Mutations in an antibody Fv modelled against a Desulfobacter sulfur relay protein

Target, a TusE/DsrC/DsvC family protein: MATLEFNGKTFEIDEDGFLLDYNMYNEEWVKYVQTQEGIDEMTDEHWKLVEVLQDYYEKNGIAPMVRVLSKLTKFKLKHIYELFPSGPGKGACKMAGLPKPTGCV

Starting Fv: VH: QVQLVESGPALVKPTQTLTLTCSFSGFSLSRYGIVISWIRQPPGKALEWLALIQSDDSKSYSSSLKTRLTISKDTSKSQVVLTMTNMDPVDTATYYCARSRSFTESTKPTFSLWGRGTLVTVSS VL: QPVLTQPPSASGTPGQRVTISCSGSSSNIGKNDVSWYQQVPGTAPKLLIYGDYILQSGVPDRFSGSKSATSASLAISGLQSEDEADYYCAALDISLGGSLVFGGGTKLTVL

Structure prediction before any mutation:
């Protein structure tokens, strides 16, 4: 367990930088991951990925596999990497506040 | 385990004030992007959105009904309360609370979780 | 009445494809995501589609959503008897001070 401070907010993270408590997801967490991904401005497509990931996780208890995420959003893997340079796991799942995925990467 | 439950059912007389409570479990209103709405449906008629409240206490009301509506929350009790003044027989409906998400400053009508609904009857 | 216009009814036979339209404006569907709901009489609505075309987890992929300009469409392929229900579209409308709006609903009958 480690701690991260960003813009006056403290987050408990795992050794790979994922939130330990999904319910601690907030606006500052999104801004922090933006800085790590080099995302200047969140677009509708970024938010679609976050929304789908959070919805799937809340219903299933795990992140979707990349093939499922791609099918649901109609985003090809290449496009997901264009939106989140670290990819669907280390980028999109992390921003969504999900724990470290076993299936999303 | 995640659920919403409306109070009631209720029988009110015309001109009275309705108070409905949505009690929820399995999530916290303190989580970013949580939005609770009230939506009603008169018997045999369409869904009509009434009001919403967000985790940051931002509120929005149906433009046609806003002078009659007040929404509030109590995060520690996991409750959202709707008050509607000057009830009339045309307000007889099933009232639902529903959860959606807000990303950034815009609210999306993604009502992924609904209560069972509660019948409110307004009769003289 | 409703800001979003749907046909009041639709029908089809099992195995057929049915579409339900939702007509709006530049202040709602033209700028904002559309969601679709199924309501079996006597029950609460159930989310089918959000983000114009994204299937809710657990919804069969014979349901699909699309949007063009200020109009949205729900399609049901391989129609089944259990698809008989009321269907509603919804969107944010920025001209109403940010109100959420539902369509008038479409009663789908499976013949």
């Amino acid at each position: 367990m480690a701690t991260l401070e960003f813009n006056g907010k403290t987050f408990e993270i795992d050794e790979d930088g994922f939130l330990l408590d999904y319910n601690m997801y907030n606006e500052e967490w999104v801004k922090y991951v933006q800085t790590q991904e080099g995302i200047d401005e969140m677009t509708d497509e970024h938010w679609k990925l976050v929304e789908v990931l959070q919805d799937y996780y809340e219903k299933n208890g795990i992140a979707p596999m990349v093939r499922v995420l791609s099918k649901l959003t109609k985003f090809k893997l290449k496009h997901i990497y264009e939106l989140f340079p670290s990819g669907p796991g280390k980028g999109a799942c992390k921003m969504a506040g999900l724990p470290k995925p076993t299936g999303c990467v | 385990q995640v659920q919403l439950v409306e109070s009631g059912p209720a029988l009110v007389k015309p001109t009275q004030t309705l108070t409905l409570t949505c009690s929820f479990s399995g999530f916290s209103l303190s989580r970013y992007g949580i939005v609770i709405s009230w939506i009603r449906q008169p018997p045999g008629k369409a869904l009509e959105w009434l009001a919403l409240i967000q985790s940051d206490d931002s509120k929005s009301y149906s433009s046609s009904l806003k002078t009659r509506l007040t929404i509030s929350k109590d995060t520690s009790k996991s409750q959202v309360v709707l008050t509607m003044t000057n009830m009339d027989p045309v307000d007889t409906a099933t009232y639902y609370c529903a959860r959606s998400r807000s990303f950034t400053e815009s609210t999306k009508p993604t009502f992924s979780l609904w209560g069972r609904g509660t019948l409110v009857t307004v009769s003289s | 009445q409703p800001v979003l216009t749907q046909p009041p009814s639709a029908s089809g036979t099992p195995g057929q494809r049915v579409t339900i339209s939702c007509s709006g404006s530049s202040s709602n569907i033209g700028k904002n995501d559309v969601s679709w709901y199924q309501q079996v009489p006597g029950t609460a609505p159930k989310l089918l589609i959000y983000g114009d075309y994204i299937l809710q987890s657990g919804v069969p992929d014979r349901f699909s959503g699309s949007k063009s300009a200020t109009s949205a469409s729900l399609a049901i392929s391989g129609l089944q008897s259990e698809d008989e229900a009321d269907y509603y579209c919804a969107a944010l409308d920025i001209s109403l001070g940010g109100s959420l709006v539902f369509g008038g609903g479409t009663k789908l009958t499976v013949l």

The site is largely helical. Heavy CDR-H1 lies against the target's Tyr22 to Glu27, while CDR-H3 follows an acidic helix face from Trp47 to Glu58. Light CDR-L2 and nearby framework reach Lys48, Val52, Lys59 and the stretch from Lys71 to Lys74. Numbering is sequential along each chain, and residues not marked heavy or light are the target's.

All structures and binding effects here are computed, not measured. Each mutant is built on and compared with the baseline, the best design so far.

Heavy Arg31Phe appears to improve predicted binding. The arginine in CDR-H1 packs on Tyr22 and Asn23 and forms a salt bridge with Glu58. Phenylalanine gives up the bridge but extends the packing to Tyr25 and Gln54. A ring probably suits this tyrosine-lined patch, and the charge may be dispensable because CDR-H3 also offers arginines to Glu58. This becomes the baseline.

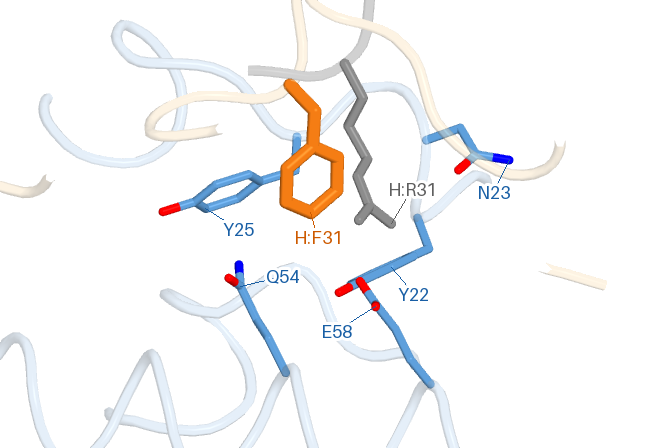
Heavy Arg31Phe with target Tyr22, Asn23, Tyr25, Gln54 and Glu58, the old side chain in gray, the new in orange and the target residues in blue. Dashes in these pictures mark polar contacts in a single prediction; some don't hold up in repeat predictions, and the text doesn't count them.

Introducing heavy Phe31Gly and heavy Tyr32His sharply lowers predicted affinity. Glycine has no side chain and makes no lasting contact. Histidine keeps the tyrosine's packing on Tyr25 and Asn26 but no longer reaches Glu27, Val30 or Trp47. Both mutations strip packing from CDR-H1, so either could account for the drop.

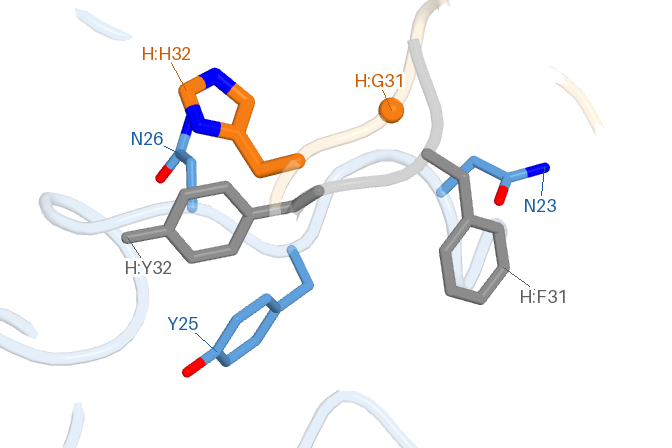
Heavy Phe31Gly and Tyr32His near target Asn23, Tyr25 and Asn26, with the old binder laid onto the new pose.

Under light Tyr50Val and light Ser57Thr, computed affinity moves downward. The framework tyrosine rests on Glu51 and Val52, which valine seems too short to reach. In CDR-L2, threonine keeps the serine's contacts with Lys59 and adds packing on Tyr56, but loses the hydrogen bond to Asn60. The missing ring is a plausible cause, though the pair is not separated.

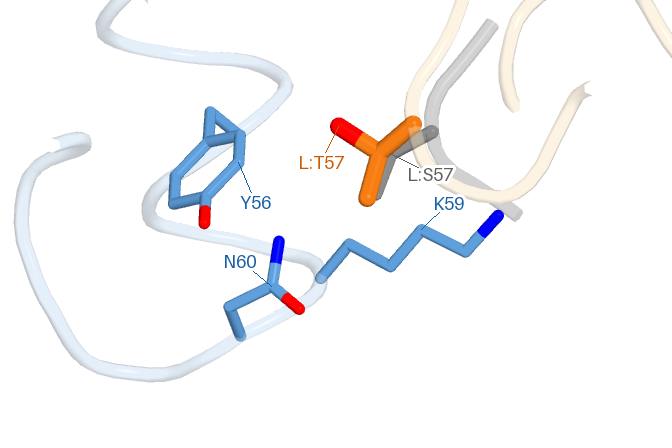
Light Ser57Thr with target Tyr56, Lys59 and Asn60.

The binder is changed by heavy Ser28Asn and light Ile54Leu. The prediction is essentially no net effect on binding. Heavy position 28 holds no contact with either side chain. Leucine keeps the isoleucine's packing on Lys48 and Val52 and adds Thr73, as might be expected of a swap between similar aliphatic groups. The baseline stands.

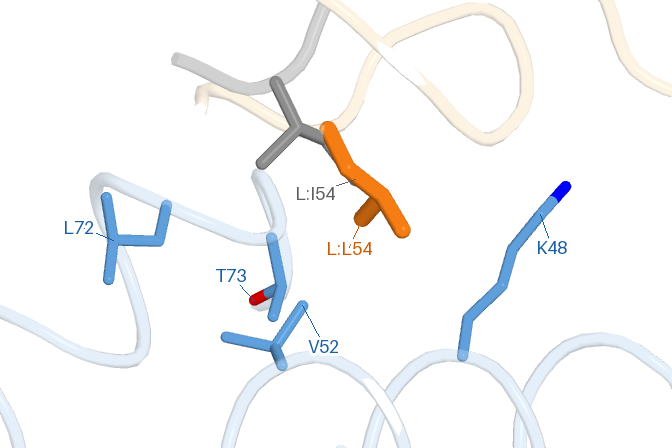
Light Ile54Leu with target Lys48, Val52, Leu72 and Thr73.

Consider heavy Phe31Tyr. It is predicted to hurt binding. The added hydroxyl comes with a hydrogen bond to Asn23, but the ring now packs only on that residue, leaving Tyr22, Tyr25 and Gln54. Heavy Thr110 also loses its hydrogen bond to Glu51. Broad packing seems worth more here than the new polar contact.

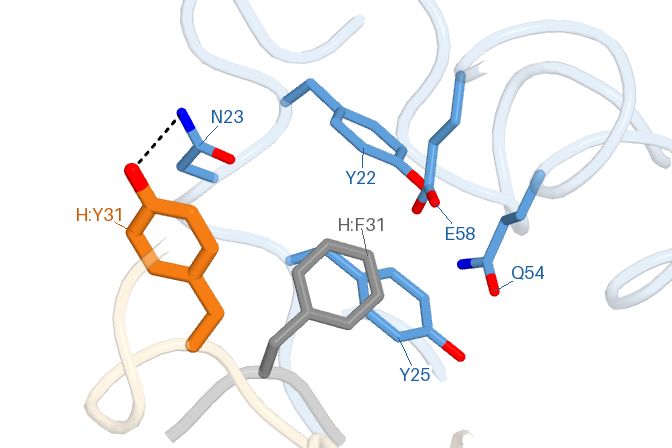
Heavy Phe31Tyr with target Tyr22, Asn23, Tyr25, Gln54 and Glu58.

The mutant with heavy Ser28Asn and heavy Tyr32Phe is computed to be affinity-enhancing. Heavy Asn28 again stays off the target, and phenylalanine covers the same residues as tyrosine: Tyr25, Asn26, Glu27, Val30 and Trp47. Nearby, heavy Phe103 gains packing on Val50. Removing a hydroxyl may suit the nonpolar Val30 and Trp47, but the contacts do not clearly explain the gain or assign it to one mutation. Both enter the baseline.

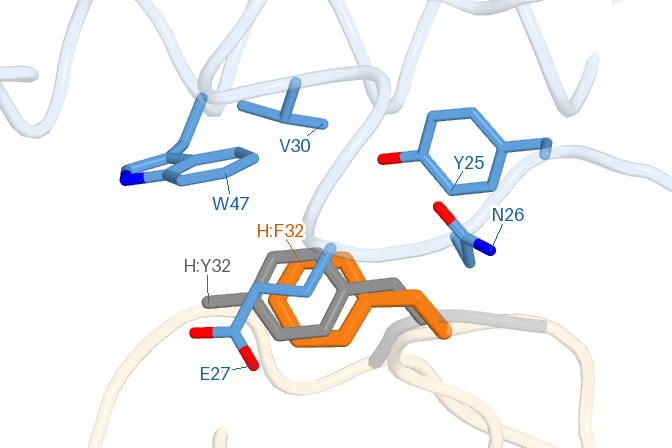
Heavy Tyr32Phe with target Tyr25, Asn26, Glu27, Val30 and Trp47.

Light Ile54Leu with light Leu55Trp appears to impair predicted binding severely. In the baseline, light Leu55 packs on Leu72 and the two backbones share a hydrogen bond. Tryptophan loses both contacts, instead packing on Lys74 and making a backbone hydrogen bond with Lys48. Light Leu54 slides off Val52 toward Asp44 and Phe75, and heavy Phe32 leaves Trp47. The bulky indole may be displacing CDR-L2.

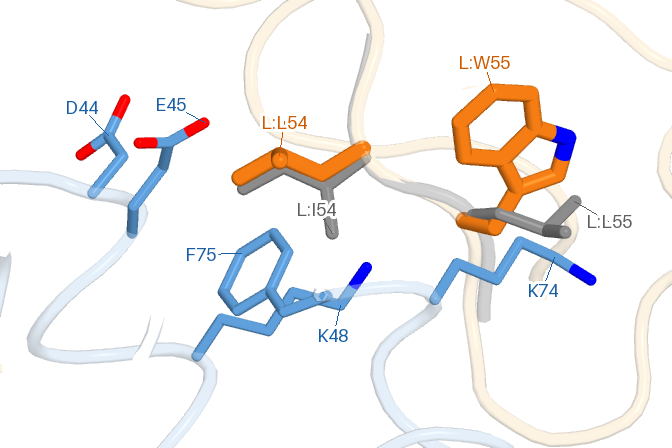
Light Ile54Leu and Leu55Trp near target Asp44, Glu45, Lys48, Lys74 and Phe75, with the old binder laid onto the new pose.

Introducing light Asp33Glu and light Tyr53Gln greatly lowers modelled affinity. In CDR-L1, glutamate replaces an unfavorable approach to Asp44 with a salt bridge to Lys48, which looks helpful. However, the CDR-L2 tyrosine hydrogen-bonds to Lys48 and packs on Thr73, Lys74 and Phe75, whereas glutamine only grazes Lys74. Losing that ring probably outweighs the better charge pairing.

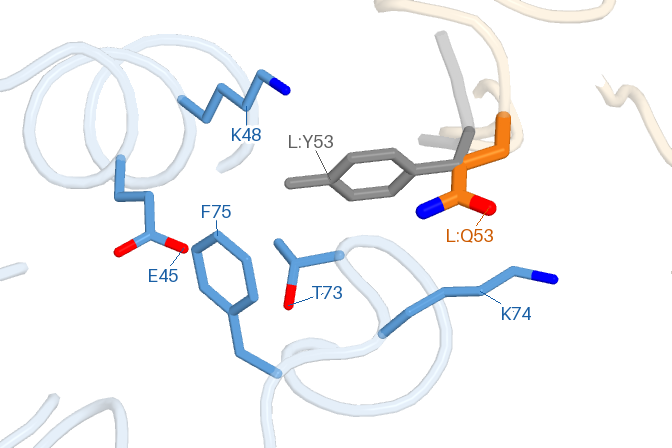
Light Tyr53Gln with target Glu45, Lys48, Thr73, Lys74 and Phe75.

Under heavy Phe103Tyr and heavy Ser112His, both in CDR-H3, predicted affinity moves upward. Tyrosine keeps the packing on Trp47, Val50 and Glu51 and adds a hydrogen bond to Gln54. Where serine only brushes Asp55, histidine packs on and hydrogen-bonds to both Glu51 and Asp55. Each supplies a donor to this polar helix face without giving up its packing, so both may contribute. The pair joins the baseline.

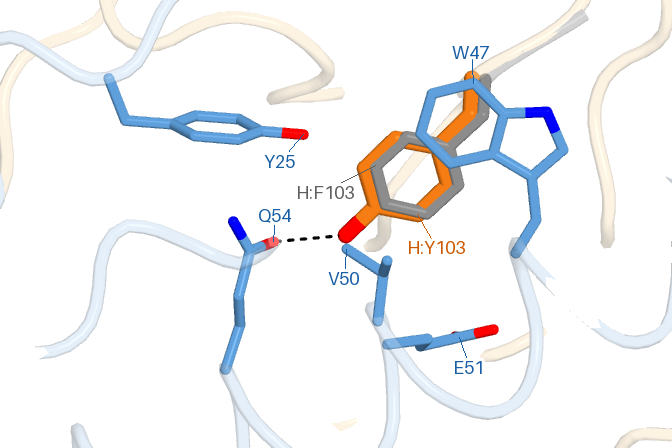
Heavy Phe103Tyr with target Tyr25, Trp47, Val50, Glu51 and Gln54.

The updated baseline is changed by light Ile54Leu and light Leu55Trp. What follows for modelled binding is a large impairment. Light Leu54 trades Val52 for Lys74, and tryptophan again leaves Leu72 to pack on Lys74. Heavy His112 loses Glu51, and heavy Lys108 loses a salt bridge with Asp44. The revised CDR-H3 does not seem to compensate for a disturbed CDR-L2.

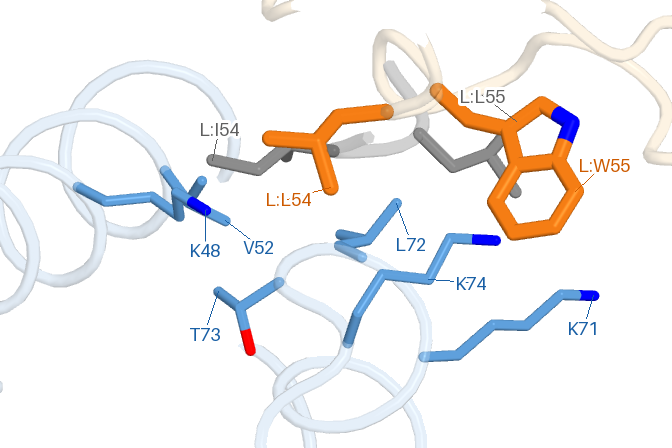
Light Ile54Leu and Leu55Trp with target Lys48, Val52 and Lys71 to Lys74.

Consider light Asp52Asn with light Ile54Leu. The pair is expected to hurt binding. The aspartate has no steady contact, asparagine only skims Lys48, and leucine packs on the same residues as isoleucine. These local contacts explain little. Removing a negative charge near Lys48 could matter, as could the accompanying separation of heavy His112 from Glu51.

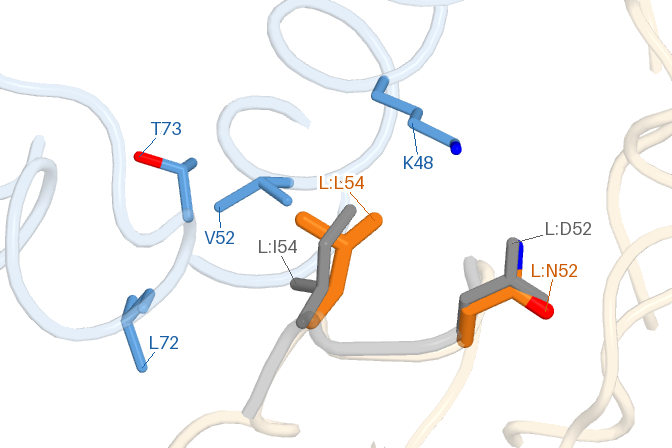
Light Asp52Asn and Ile54Leu with target Lys48, Val52, Leu72 and Thr73.

The mutant with heavy Thr110Asn and light Leu55Trp is predicted to be affinity-lowering. In CDR-H3, asparagine hydrogen-bonds to Glu51, which threonine hardly reaches, but heavy His112 loses that same partner, so the bond may be only an exchange. Tryptophan packs on Lys71 and Leu72, yet the backbone hydrogen bond to Leu72 is again missing.

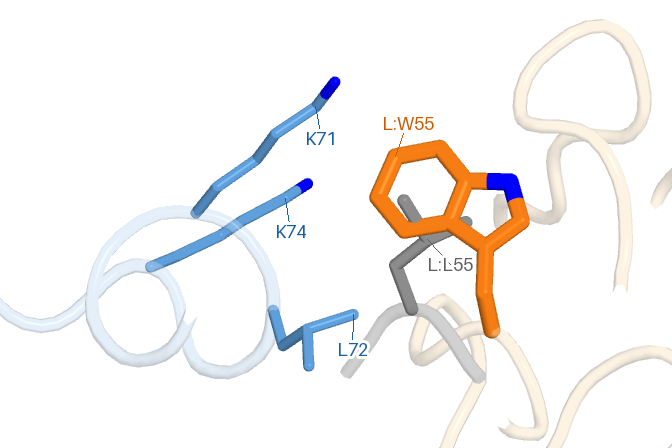
Light Leu55Trp with target Lys71, Leu72 and Lys74.

Heavy Arg99His with light Gln56His appears to impair computed binding severely. The CDR-H3 arginine forms a salt bridge with Glu58, while the shorter, mostly uncharged histidine makes no steady contact. Light His56 preserves the glutamine's hydrogen bond to Asp55. That points to the lost bridge as the likelier cause, although the heavy Lys108 bridge to Asp44 also disappears.

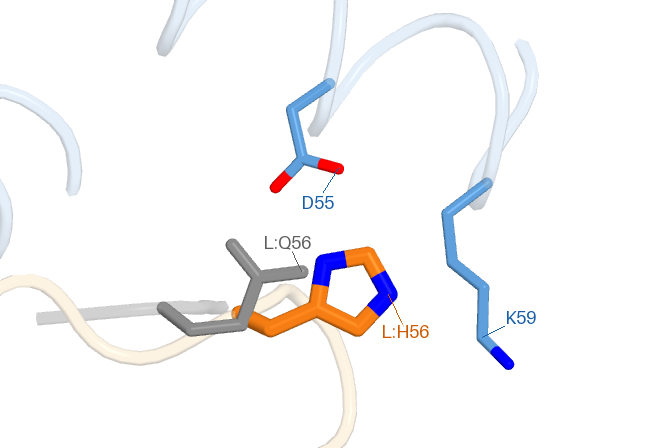
Light Gln56His with target Asp55 and Lys59.

Introducing light Leu55Trp alone sharply lowers predicted affinity. Tryptophan still packs on Leu72, but the backbone hydrogen bond is gone, as in every mutant carrying it. Its neighbors loosen too: light Gly51 loses a backbone hydrogen bond to Lys48, light Tyr53 leaves Phe75 and light Ile54 leaves Thr73. This mutation is enough for a large drop, probably because the indole keeps the loop from seating closely.

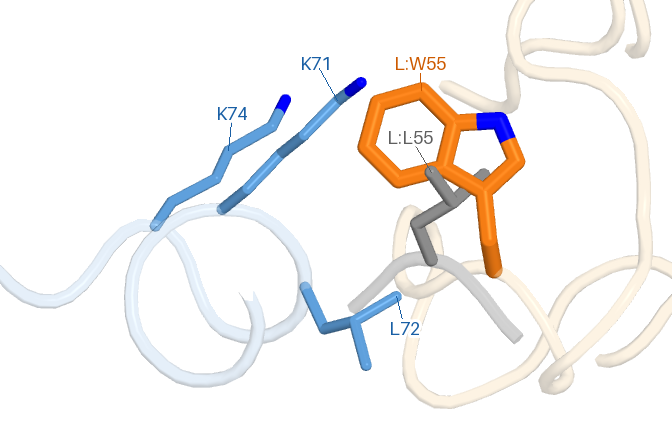
Light Leu55Trp as a single mutation, with target Lys71, Leu72 and Lys74.

Under heavy His112Asn and light Ser99Ala, modelled affinity moves far downward. Asparagine keeps a hydrogen bond to Asp55 and adds a backbone one with Lys59, but loses the histidine's bond to Glu51 and its packing on both acids. Light position 99, in CDR-L3, is off the target before and after. The loss therefore more likely comes from removing the ring that spans Glu51 and Asp55.

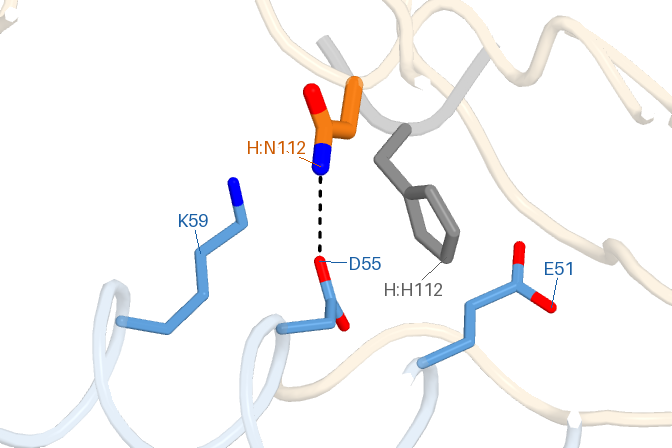
Heavy His112Asn with target Glu51, Asp55 and Lys59.

The binder is changed by heavy Phe32Met and light Tyr50Phe. What follows is a large predicted impairment of binding. Methionine keeps Tyr25, Asn26 and Glu27 but, like histidine earlier, misses Val30 and Trp47. Light Phe50 packs on Glu51 and Val52 as the tyrosine does, while heavy His112 loses much of its hold on Glu51 and Asp55. Thinner CDR-H1 packing is a reasonable explanation, but a role for the missing hydroxyl cannot be excluded.

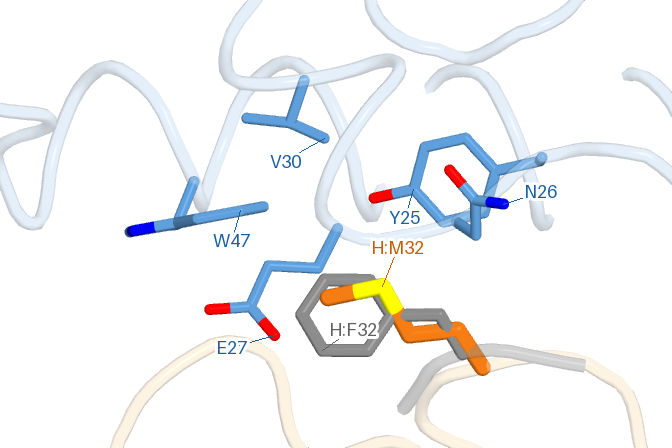
Heavy Phe32Met with target Tyr25, Asn26, Glu27, Val30 and Trp47.

The best design overall carries heavy Ser28Asn, Arg31Phe, Tyr32Phe, Phe103Tyr and Ser112His, with the light chain unchanged. It is predicted to bind far better than the starting Fv, and its modelled interface is confident.

Final Fv: VH: QVQLVESGPALVKPTQTLTLTCSFSGFNLSFFGIVISWIRQPPGKALEWLALIQSDDSKSYSSSLKTRLTISKDTSKSQVVLTMTNMDPVDTATYYCARSRSYTESTKPTFHLWGRGTLVTVSS VL: QPVLTQPPSASGTPGQRVTISCSGSSSNIGKNDVSWYQQVPGTAPKLLIYGDYILQSGVPDRFSGSKSATSASLAISGLQSEDEADYYCAALDISLGGSLVFGGGTKLTVL

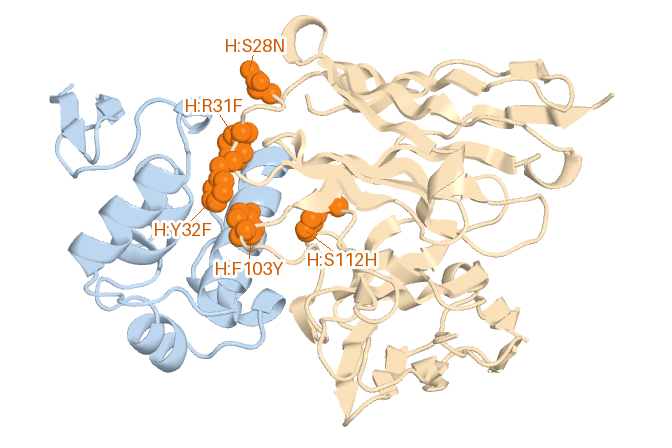
The whole final complex, with the target in pale blue, the binder in pale orange and the side chains that differ from the start as orange spheres.

For this target, the predictions favor aromatic packing from CDR-H1: phenylalanine at heavy 31 against Tyr22 and Tyr25, and at heavy 32 reaching Val30 and Trp47. Along the acidic helix they favor positive charges and hydrogen-bond donors, with heavy Arg99 and Arg101 at Glu58, heavy Lys108 at Asp44, heavy Tyr103 at Gln54 and heavy His112 across Glu51 and Asp55. On the light chain they favor keeping the tyrosines at 50 and 53, an aliphatic side chain at 54, and leucine at 55, whose backbone pairs with the target's Leu72.

The clearest mutations to avoid, each tested alone, are tryptophan at light 55 and tyrosine at heavy 31. Paired mutations also argue, less directly, against shrinking the interface rings or removing heavy Arg99. Throughout, a new hydrogen bond or salt bridge tends not to pay in the models when it comes with a loss of existing packing.